# Substitutions in a minibinder against a nuclear transport factor 2 family protein

The target is a nuclear transport factor 2 family protein from Sphingomonadales.

Target sequence: MRKFLTTSILAASIALAGCSGAADETATGDNVAAGAEAESEALTFNTPVDNDVLTKMFQWWNTAYKNPEGFTPEAFGTYFTDDAVMRINGKKRVSGLDDLATHFRKIQADTDKVVINLPFIRSFSSPDGSKIFTYHSIDAAANGEDSNELVMGYAEIRDGKISVIDFLSVDGTHEAYETAE

Starting binder sequence: MTEESEKEFWDIADLFLALAGTSNDKENKIILKALLILFNAVEQGAEALDAAIEAAGSLIKQVSDKILKKALKRLRRFVKKVKKEEEEAEAEQ

Computed backbone of the complex, before any changes:
Amino acid sequence: MRKFLTTSILAASIALAGCSGAADETATGDNVAAGAEAESEALTFNTPVDNDVLTKMFQWWNTAYKNPEGFTPEAFGTYFTDDAVMRINGKKRVSGLDDLATHFRKIQADTDKVVINLPFIRSFSSPDGSKIFTYHSIDAAANGEDSNELVMGYAEIRDGKISVIDFLSVDGTHEAYETAE
Amino acid sequence: MTEESEKEFWDIADLFLALAGTSNDKENKIILKALLILFNAVEQGAEALDAAIEAAGSLIKQVSDKILKKALKRLRRFVKKVKKEEEEAEAEQ
Repeated sequence: MRKFLTTSILAASIALAGCSGAADETATGDNVAAGAEAESEALTFNTPVDNDVLTKMFQWWNTAYKNPEGFTPEAFGTYFTDDAVMRINGKKRVSGLDDLATHFRKIQADTDKVVINLPFIRSFSSPDGSKIFTYHSIDAAANGEDSNELVMGYAEIRDGKISVIDFLSVDGTHEAYETAE
Repeated sequence: MTEESEKEFWDIADLFLALAGTSNDKENKIILKALLILFNAVEQGAEALDAAIEAAGSLIKQVSDKILKKALKRLRRFVKKVKKEEEEAEAEQ
């Protein structure tokens, strides 16, 4: 009996790297969307996310992935702060530009294809653009086997660059999750 | 909604994603489905979000993630606070 043949490519690389995560608790609250009217400010602060640094980073990432030397600390520094942190599936995996480059070069080396699908399936941002919430899919292949991933992302933007990015990544397609009970 | 309430909402959203997930792939799929229900409801209003919290809560009971359960309790209290404030504003005219 075989175990699952595919694991989320993003999650698999984190599991292989091993990590003792440090959990930070943040006390937070949530606003409620007001009725159907667009003038309700409580939950109508969202605009399409299409020209921000996170979108530009994903567009760049798709091109850089195809180049064996495309993932460098300097290239990531265009989009991320020097002290940027990335968490994946509840664990801090990367801190700083060198770790970012190393992390994605390993994914590049371990895969045949990774395409981050844009535009986002869902997205919204805080009014000042400093906090961005996204949901997208990934088409991937490794060891001759195709797979699909779904990713929910959260980014904090500081001085025009990504300082925090958090991902929840699972295998599967959006259609399967919308129709599942 | 005040600037403090908006910040509170975004801090809760960050908590869900920053602390969501485990090394267990089956649990992570359940968590993503719960988050998708919540995500979709944000755009649809307070009543949709309240209903989504109940549906997401049922899913989250199936996972062992204590931080995610704590975050959902905070979201529920926040939604109750916002709904109460809206009712008081309506009564004020």

All structures and binding outcomes here are computed predictions, not measurements.

## Aspartate in place of Ser5, leucine in place of Phe9

The binder's Phe9, in helix 1, rests against target Phe45, while Ser5 makes no lasting contact. Should this mutant be considered a gain-of-binding variant?

Prediction: No, binding is about neutral, and the starting design remains the running best. Neither new residue holds the target, so the lost Phe45 contact may be dispensable.

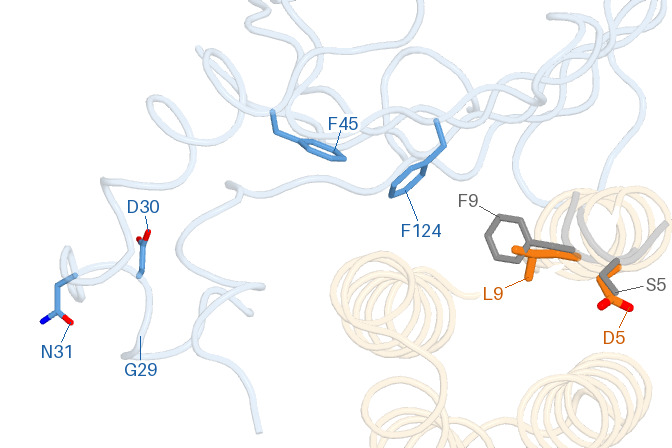
Leucine in place of Phe9 and aspartate in place of Ser5, with old side chains gray, new ones orange and target residues, including Phe45 and Phe124, blue. Only one of the repeated predictions is pictured each time, with dashes for its possible hydrogen bonds; the text counts only contacts that most of the models share.

## Histidine in place of Ala20, threonine in place of Leu32, asparagine in place of Leu49

The binder's Ala20 shares a backbone hydrogen bond with target Gly90. Its Leu32, in helix 2, nestles among target Leu150, Leu168, Val170 and Tyr177, while its Leu49 lies outside the interface. Do these substitutions favor or disfavor binding?

Prediction: They strongly disfavor it. No reliable bound arrangement emerges. Threonine may be too small and polar for that hydrophobic patch, though the other substitutions could contribute.

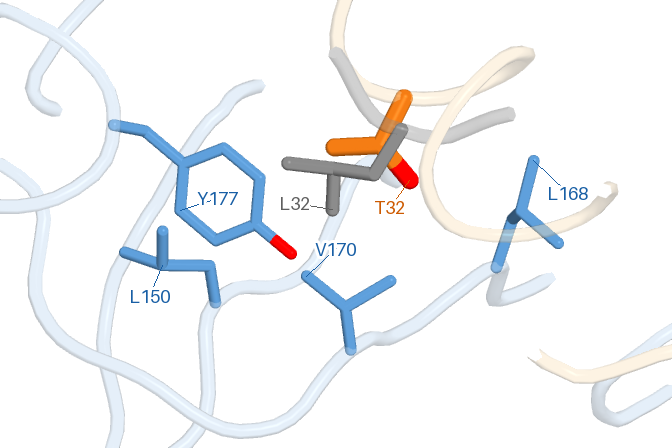
Threonine in place of Leu32, with target Leu150, Leu168, Val170 and Tyr177.

## Lysine in place of Leu32, leucine in place of Val79

The binder's Leu32 occupies that same patch, and Val79, in helix 4, has no steady target partner. Relative to the running best, is this mutant tighter or looser?

Prediction: Much looser. The binder again finds no convincing placement, plausibly because burying lysine's charge is costly, although that substitution is not tested alone.

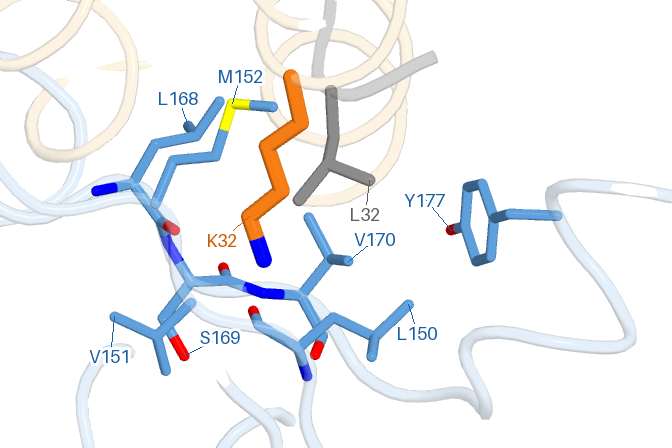
Lysine in place of Leu32, overlaid on the earlier pose, with target Leu150, Met152, Leu168 and Tyr177.

## Methionine in place of Gly45

The binder's Gly45, in the loop after helix 2, only grazes target Leu43. Is this mutant an improvement over the running best?

Prediction: No, it is a large step backward. The complex becomes uncertain. Glycine permits backbone angles that other residues resist, and this turn may need them.

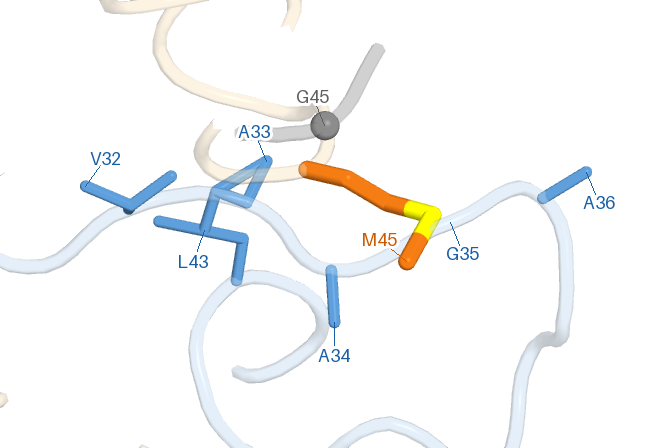
Methionine in place of Gly45, overlaid on the earlier pose, with target Val32 through Ala36 and Leu43.

## Aspartate in place of Glu6, tyrosine in place of Ile12

In binder helix 1, Glu6 brushes target Phe45 and Pro127, while Ile12 makes no lasting contact. Would this pair be a step backward?

Prediction: Yes, binding worsens. Asp6 skims target Pro127, and Tyr12 scarcely reaches target Phe133. The binder shifts, bringing its Phe16 against target Met152 and Tyr154 while losing other contacts, with no clear cause for the decline.

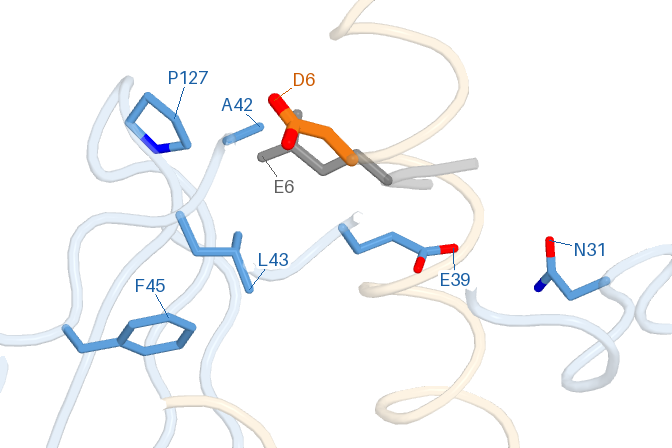
Aspartate in place of Glu6, with target Leu43, Phe45 and Pro127.

## Isoleucine in place of Ala13, lysine in place of Asn28

The binder's Ala13, in helix 1, touches target Phe133, and its Asn28, in helix 2, touches target Leu168. Can this pair be regarded as beneficial?

Prediction: Yes, highly beneficial, and this becomes the running best. Both positions keep their partners as the binder resettles, with Ile13 adding target Tyr154 and Lys28 adding target Asn89. Larger side chains probably cover the target's sheet better, though neither can be credited alone.

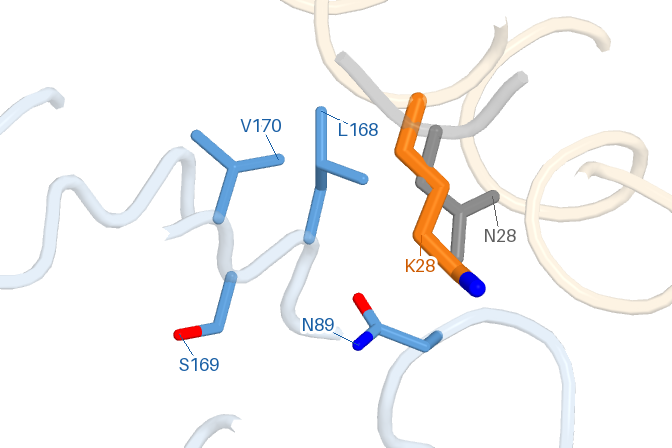
Lysine in place of Asn28, with target Asn89, Leu168 and Val170.

## Leucine in place of Glu6, isoleucine in place of Lys28

The binder's Glu6 now meets target Pro127, and its Lys28 lies against target Asn89 and Leu168. Should this count as a gain-of-binding mutant?

Prediction: No, it loses binding. Yet Leu6 adds target Phe124, and Ile28 adds target Val170. The extra packing does not explain the loss; perhaps these positions suit long, charged side chains.

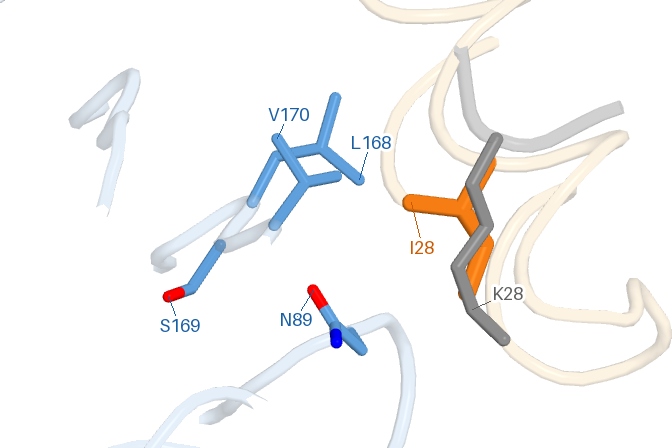
Isoleucine in place of Lys28, with target Asn89, Leu168 and Val170.

## Phenylalanine in place of Met1, serine in place of Ala20

The binder's terminal Met1 now has no steady partner, and its Ala20, in helix 1, touches target Asn89. Does this pair favor or disfavor binding?

Prediction: It does neither. Phe1 grazes target Phe124, and Ser20 adds a hydrogen bond to the backbone of target Gly90, which may merely replace one with water.

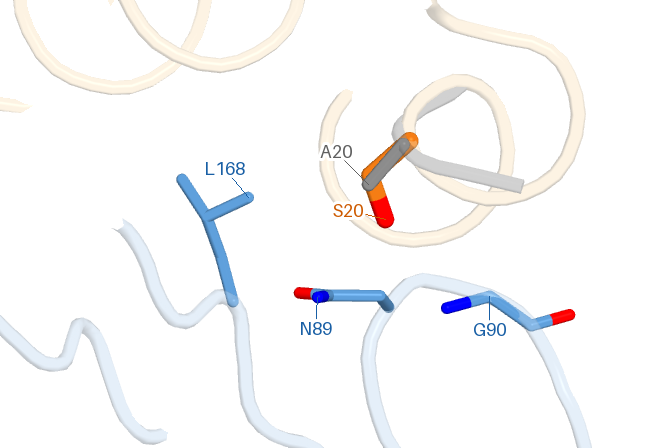
Serine in place of Ala20, with target Asn89, Gly90 and Leu168.

## Valine in place of Asp14

The binder's Asp14, in helix 1, sits near another negative charge, target Asp166. Is this mutant tighter or looser than the running best?

Prediction: Looser. Valine removes the like-charge pairing and touches target Tyr154, so the contacts offer no explanation. Its branched side chain may fit this helical site poorly.

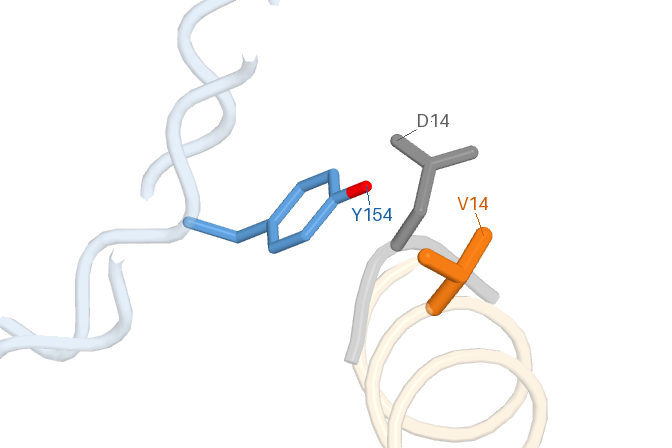
Valine in place of Asp14, with target Tyr154 and the old binder overlaid on the new pose.

## Phenylalanine in place of Leu36

The binder's Leu36, in helix 2, lies against target Tyr135 and Met152. Is this mutant an improvement?

Prediction: No, it is a large step backward. Phe36 keeps target Tyr135 but trades Met152 for His174. The ring probably displaces the helix, since binder Lys28, Lys29 and Ile31 all lose contacts.

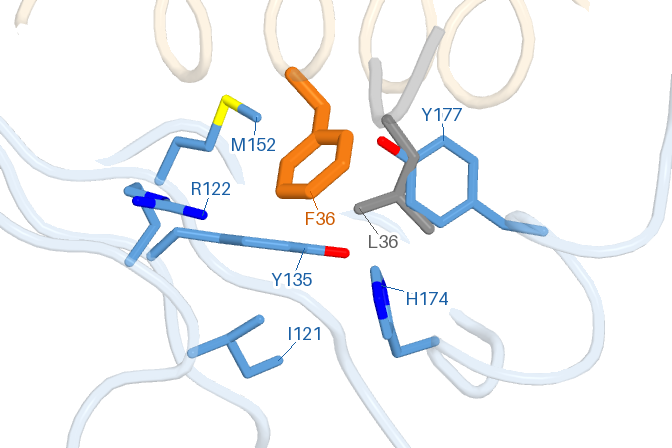
Phenylalanine in place of Leu36, with target Tyr135, Met152 and His174.

## Tyrosine in place of Glu3

Glu3, in the binder's opening loop, has no lasting contact with the target. Would this substitution be a step backward?

Prediction: Yes, binding worsens greatly. Tyr3 finds no partner either, but the binder moves and loses packing on target Arg122, Phe133 and Tyr154. Why it moves is unclear.

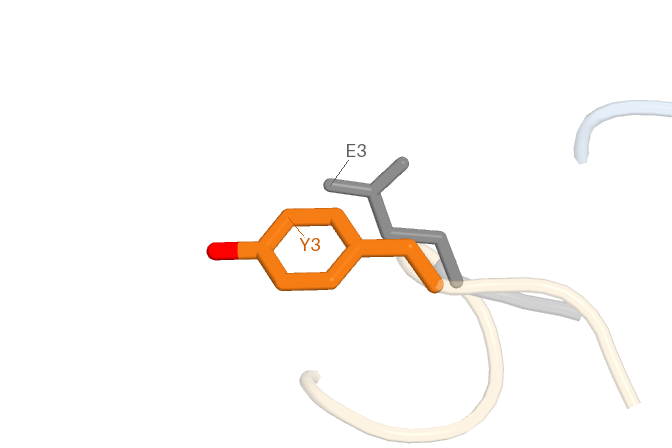
Tyrosine in place of Glu3, with the old binder overlaid on the new pose.

## Aspartate in place of Ile67

The binder's Ile67 sits in helix 4, outside the interface. Can this substitution be regarded as beneficial for engaging the target?

Prediction: Yes, it is beneficial, and the mutant becomes the running best. Asp67 also stays off the target, so the effect is presumably indirect. As the binder shifts, its Asp14 meets target Tyr154 and Asp166, while its Ile13 leaves target Phe133 and Tyr154.

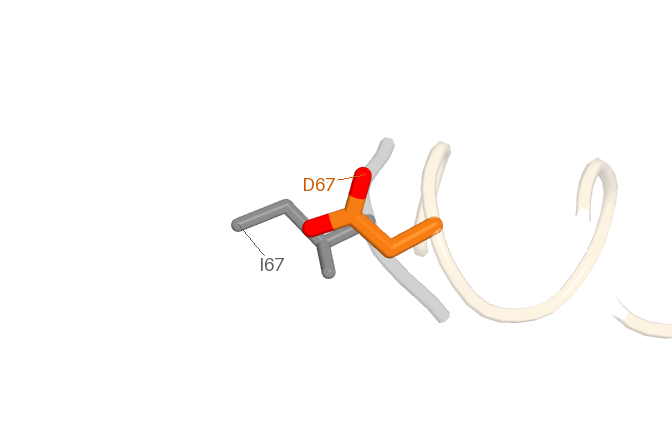
Aspartate in place of Ile67, with the old binder overlaid on the new pose.

## Leucine in place of Phe9, glutamate in place of Leu36, isoleucine in place of Ala41

The binder's Phe9 now touches target Leu43, Phe45 and Phe124. In its helix 2, Leu36 meets target Tyr135 and Met152, and Ala41 has no steady partner. Should this be considered a gain-of-binding mutant?

Prediction: Yes, it gains binding and becomes the running best. Leu9 keeps target Phe45 and Phe124, and Ile41 stays off the interface. Glu36 forms a salt bridge with target Arg122 and a hydrogen bond with target Tyr177. These may outweigh repulsion from nearby target Glu178, though no mutant isolates the glutamate.

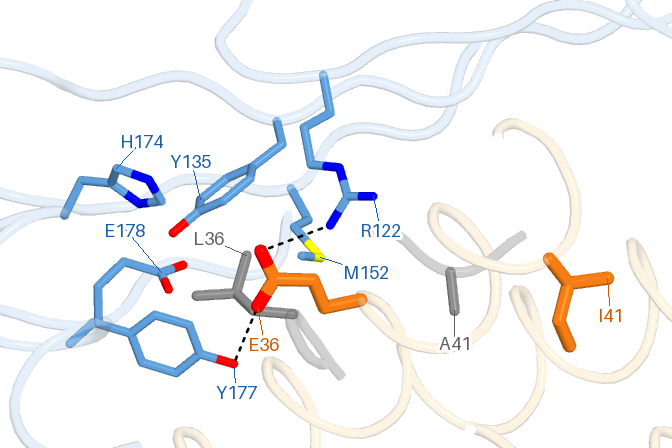
Glutamate in place of Leu36 and isoleucine in place of Ala41, with target Arg122, Tyr177 and Glu178 and the old binder overlaid on the new pose.

## Asparagine in place of Met1, methionine in place of Glu3, histidine in place of Lys33

The binder's Met1 touches target Phe45, its Glu3 has no steady partner, and its Lys33, in helix 2, leans on target Tyr177. Do these substitutions favor or disfavor binding?

Prediction: They do neither. Asn1 and Met3 make no lasting contact. His33 adds a hydrogen bond to target Tyr177, perhaps too exposed to matter.

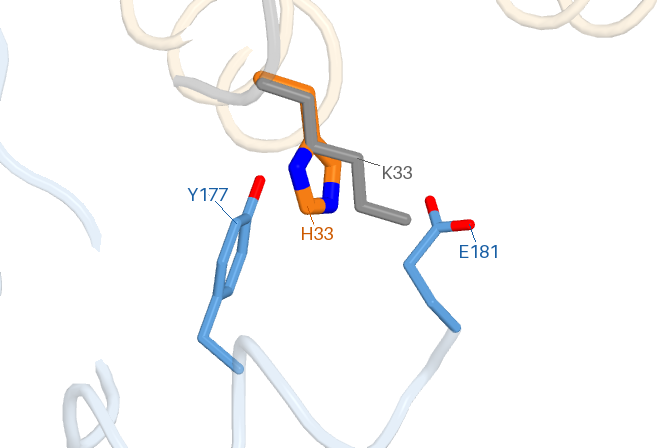
Histidine in place of Lys33, with target Tyr177 and Glu181.

## Lysine in place of Glu86

The binder's Glu86, in helix 4, has no steady hold on the target. Is this mutant tighter or looser than the running best?

Prediction: Neither; affinity is about the same, and the running best stands. Binder Leu32 picks up target Val170, but Lys86 finds no partner, which probably explains why reversing the charge matters little.

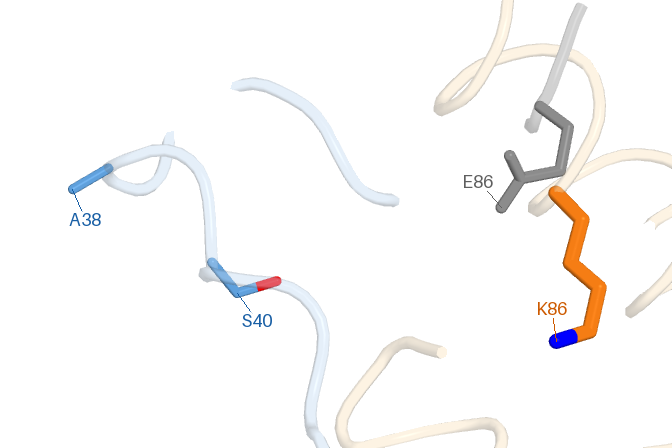
Lysine in place of Glu86, with target Ala38 and Ser40.

## What the target wants from a binder

The overall best carries Leu9, Ile13, Lys28, Glu36, Ile41 and Asp67, and is predicted to bind far better than the start.

Its sequence: MTEESEKELWDIIDLFLALAGTSNDKEKKIILKALEILFNIVEQGAEALDAAIEAAGSLIKQVSDKDLKKALKRLRRFVKKVKKEEEEAEAEQ

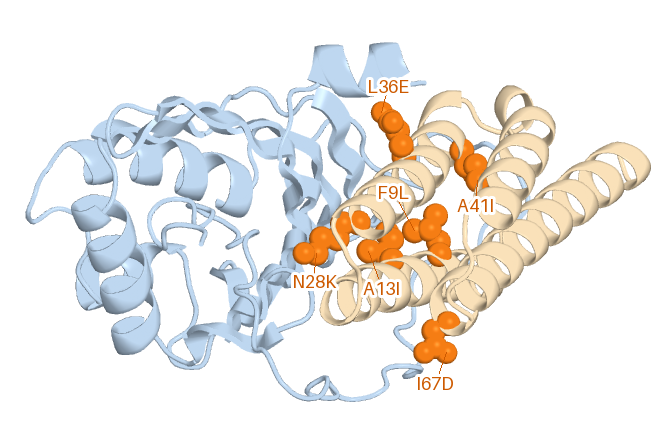
The whole final complex, with the target pale blue, the binder pale orange and side chains that differ from the start as orange spheres.

The predictions favor two helices laying hydrophobic side chains across the target's sheet. Binder Trp10 and Phe39, never varied here, supply aromatic packing around target Phe124 and Phe133. Aliphatic binder residues Ile13, Leu17, Ile31, Leu32 and Leu35 cover a surface that includes target Met152, Tyr154 and Leu168. Binder position 9 appears to accept leucine or phenylalanine.

Around this core, the favored design places Lys28 against target Asn89, and the polar Glu36, Asn40 and Glu43 around target Arg122. The predictions also favor the binder's Asp14, Gly45 and Asp67, for reasons the contacts leave open.

They disfavor a bulky ring at binder position 36, valine at 14, methionine at 45 and tyrosine at 3. Less certainly, since these substitutions come with others, they disfavor polar or charged residues at 32, isoleucine at 28 and replacing Glu6. Extra hydrophobic contact alone is no guarantee of better predicted binding.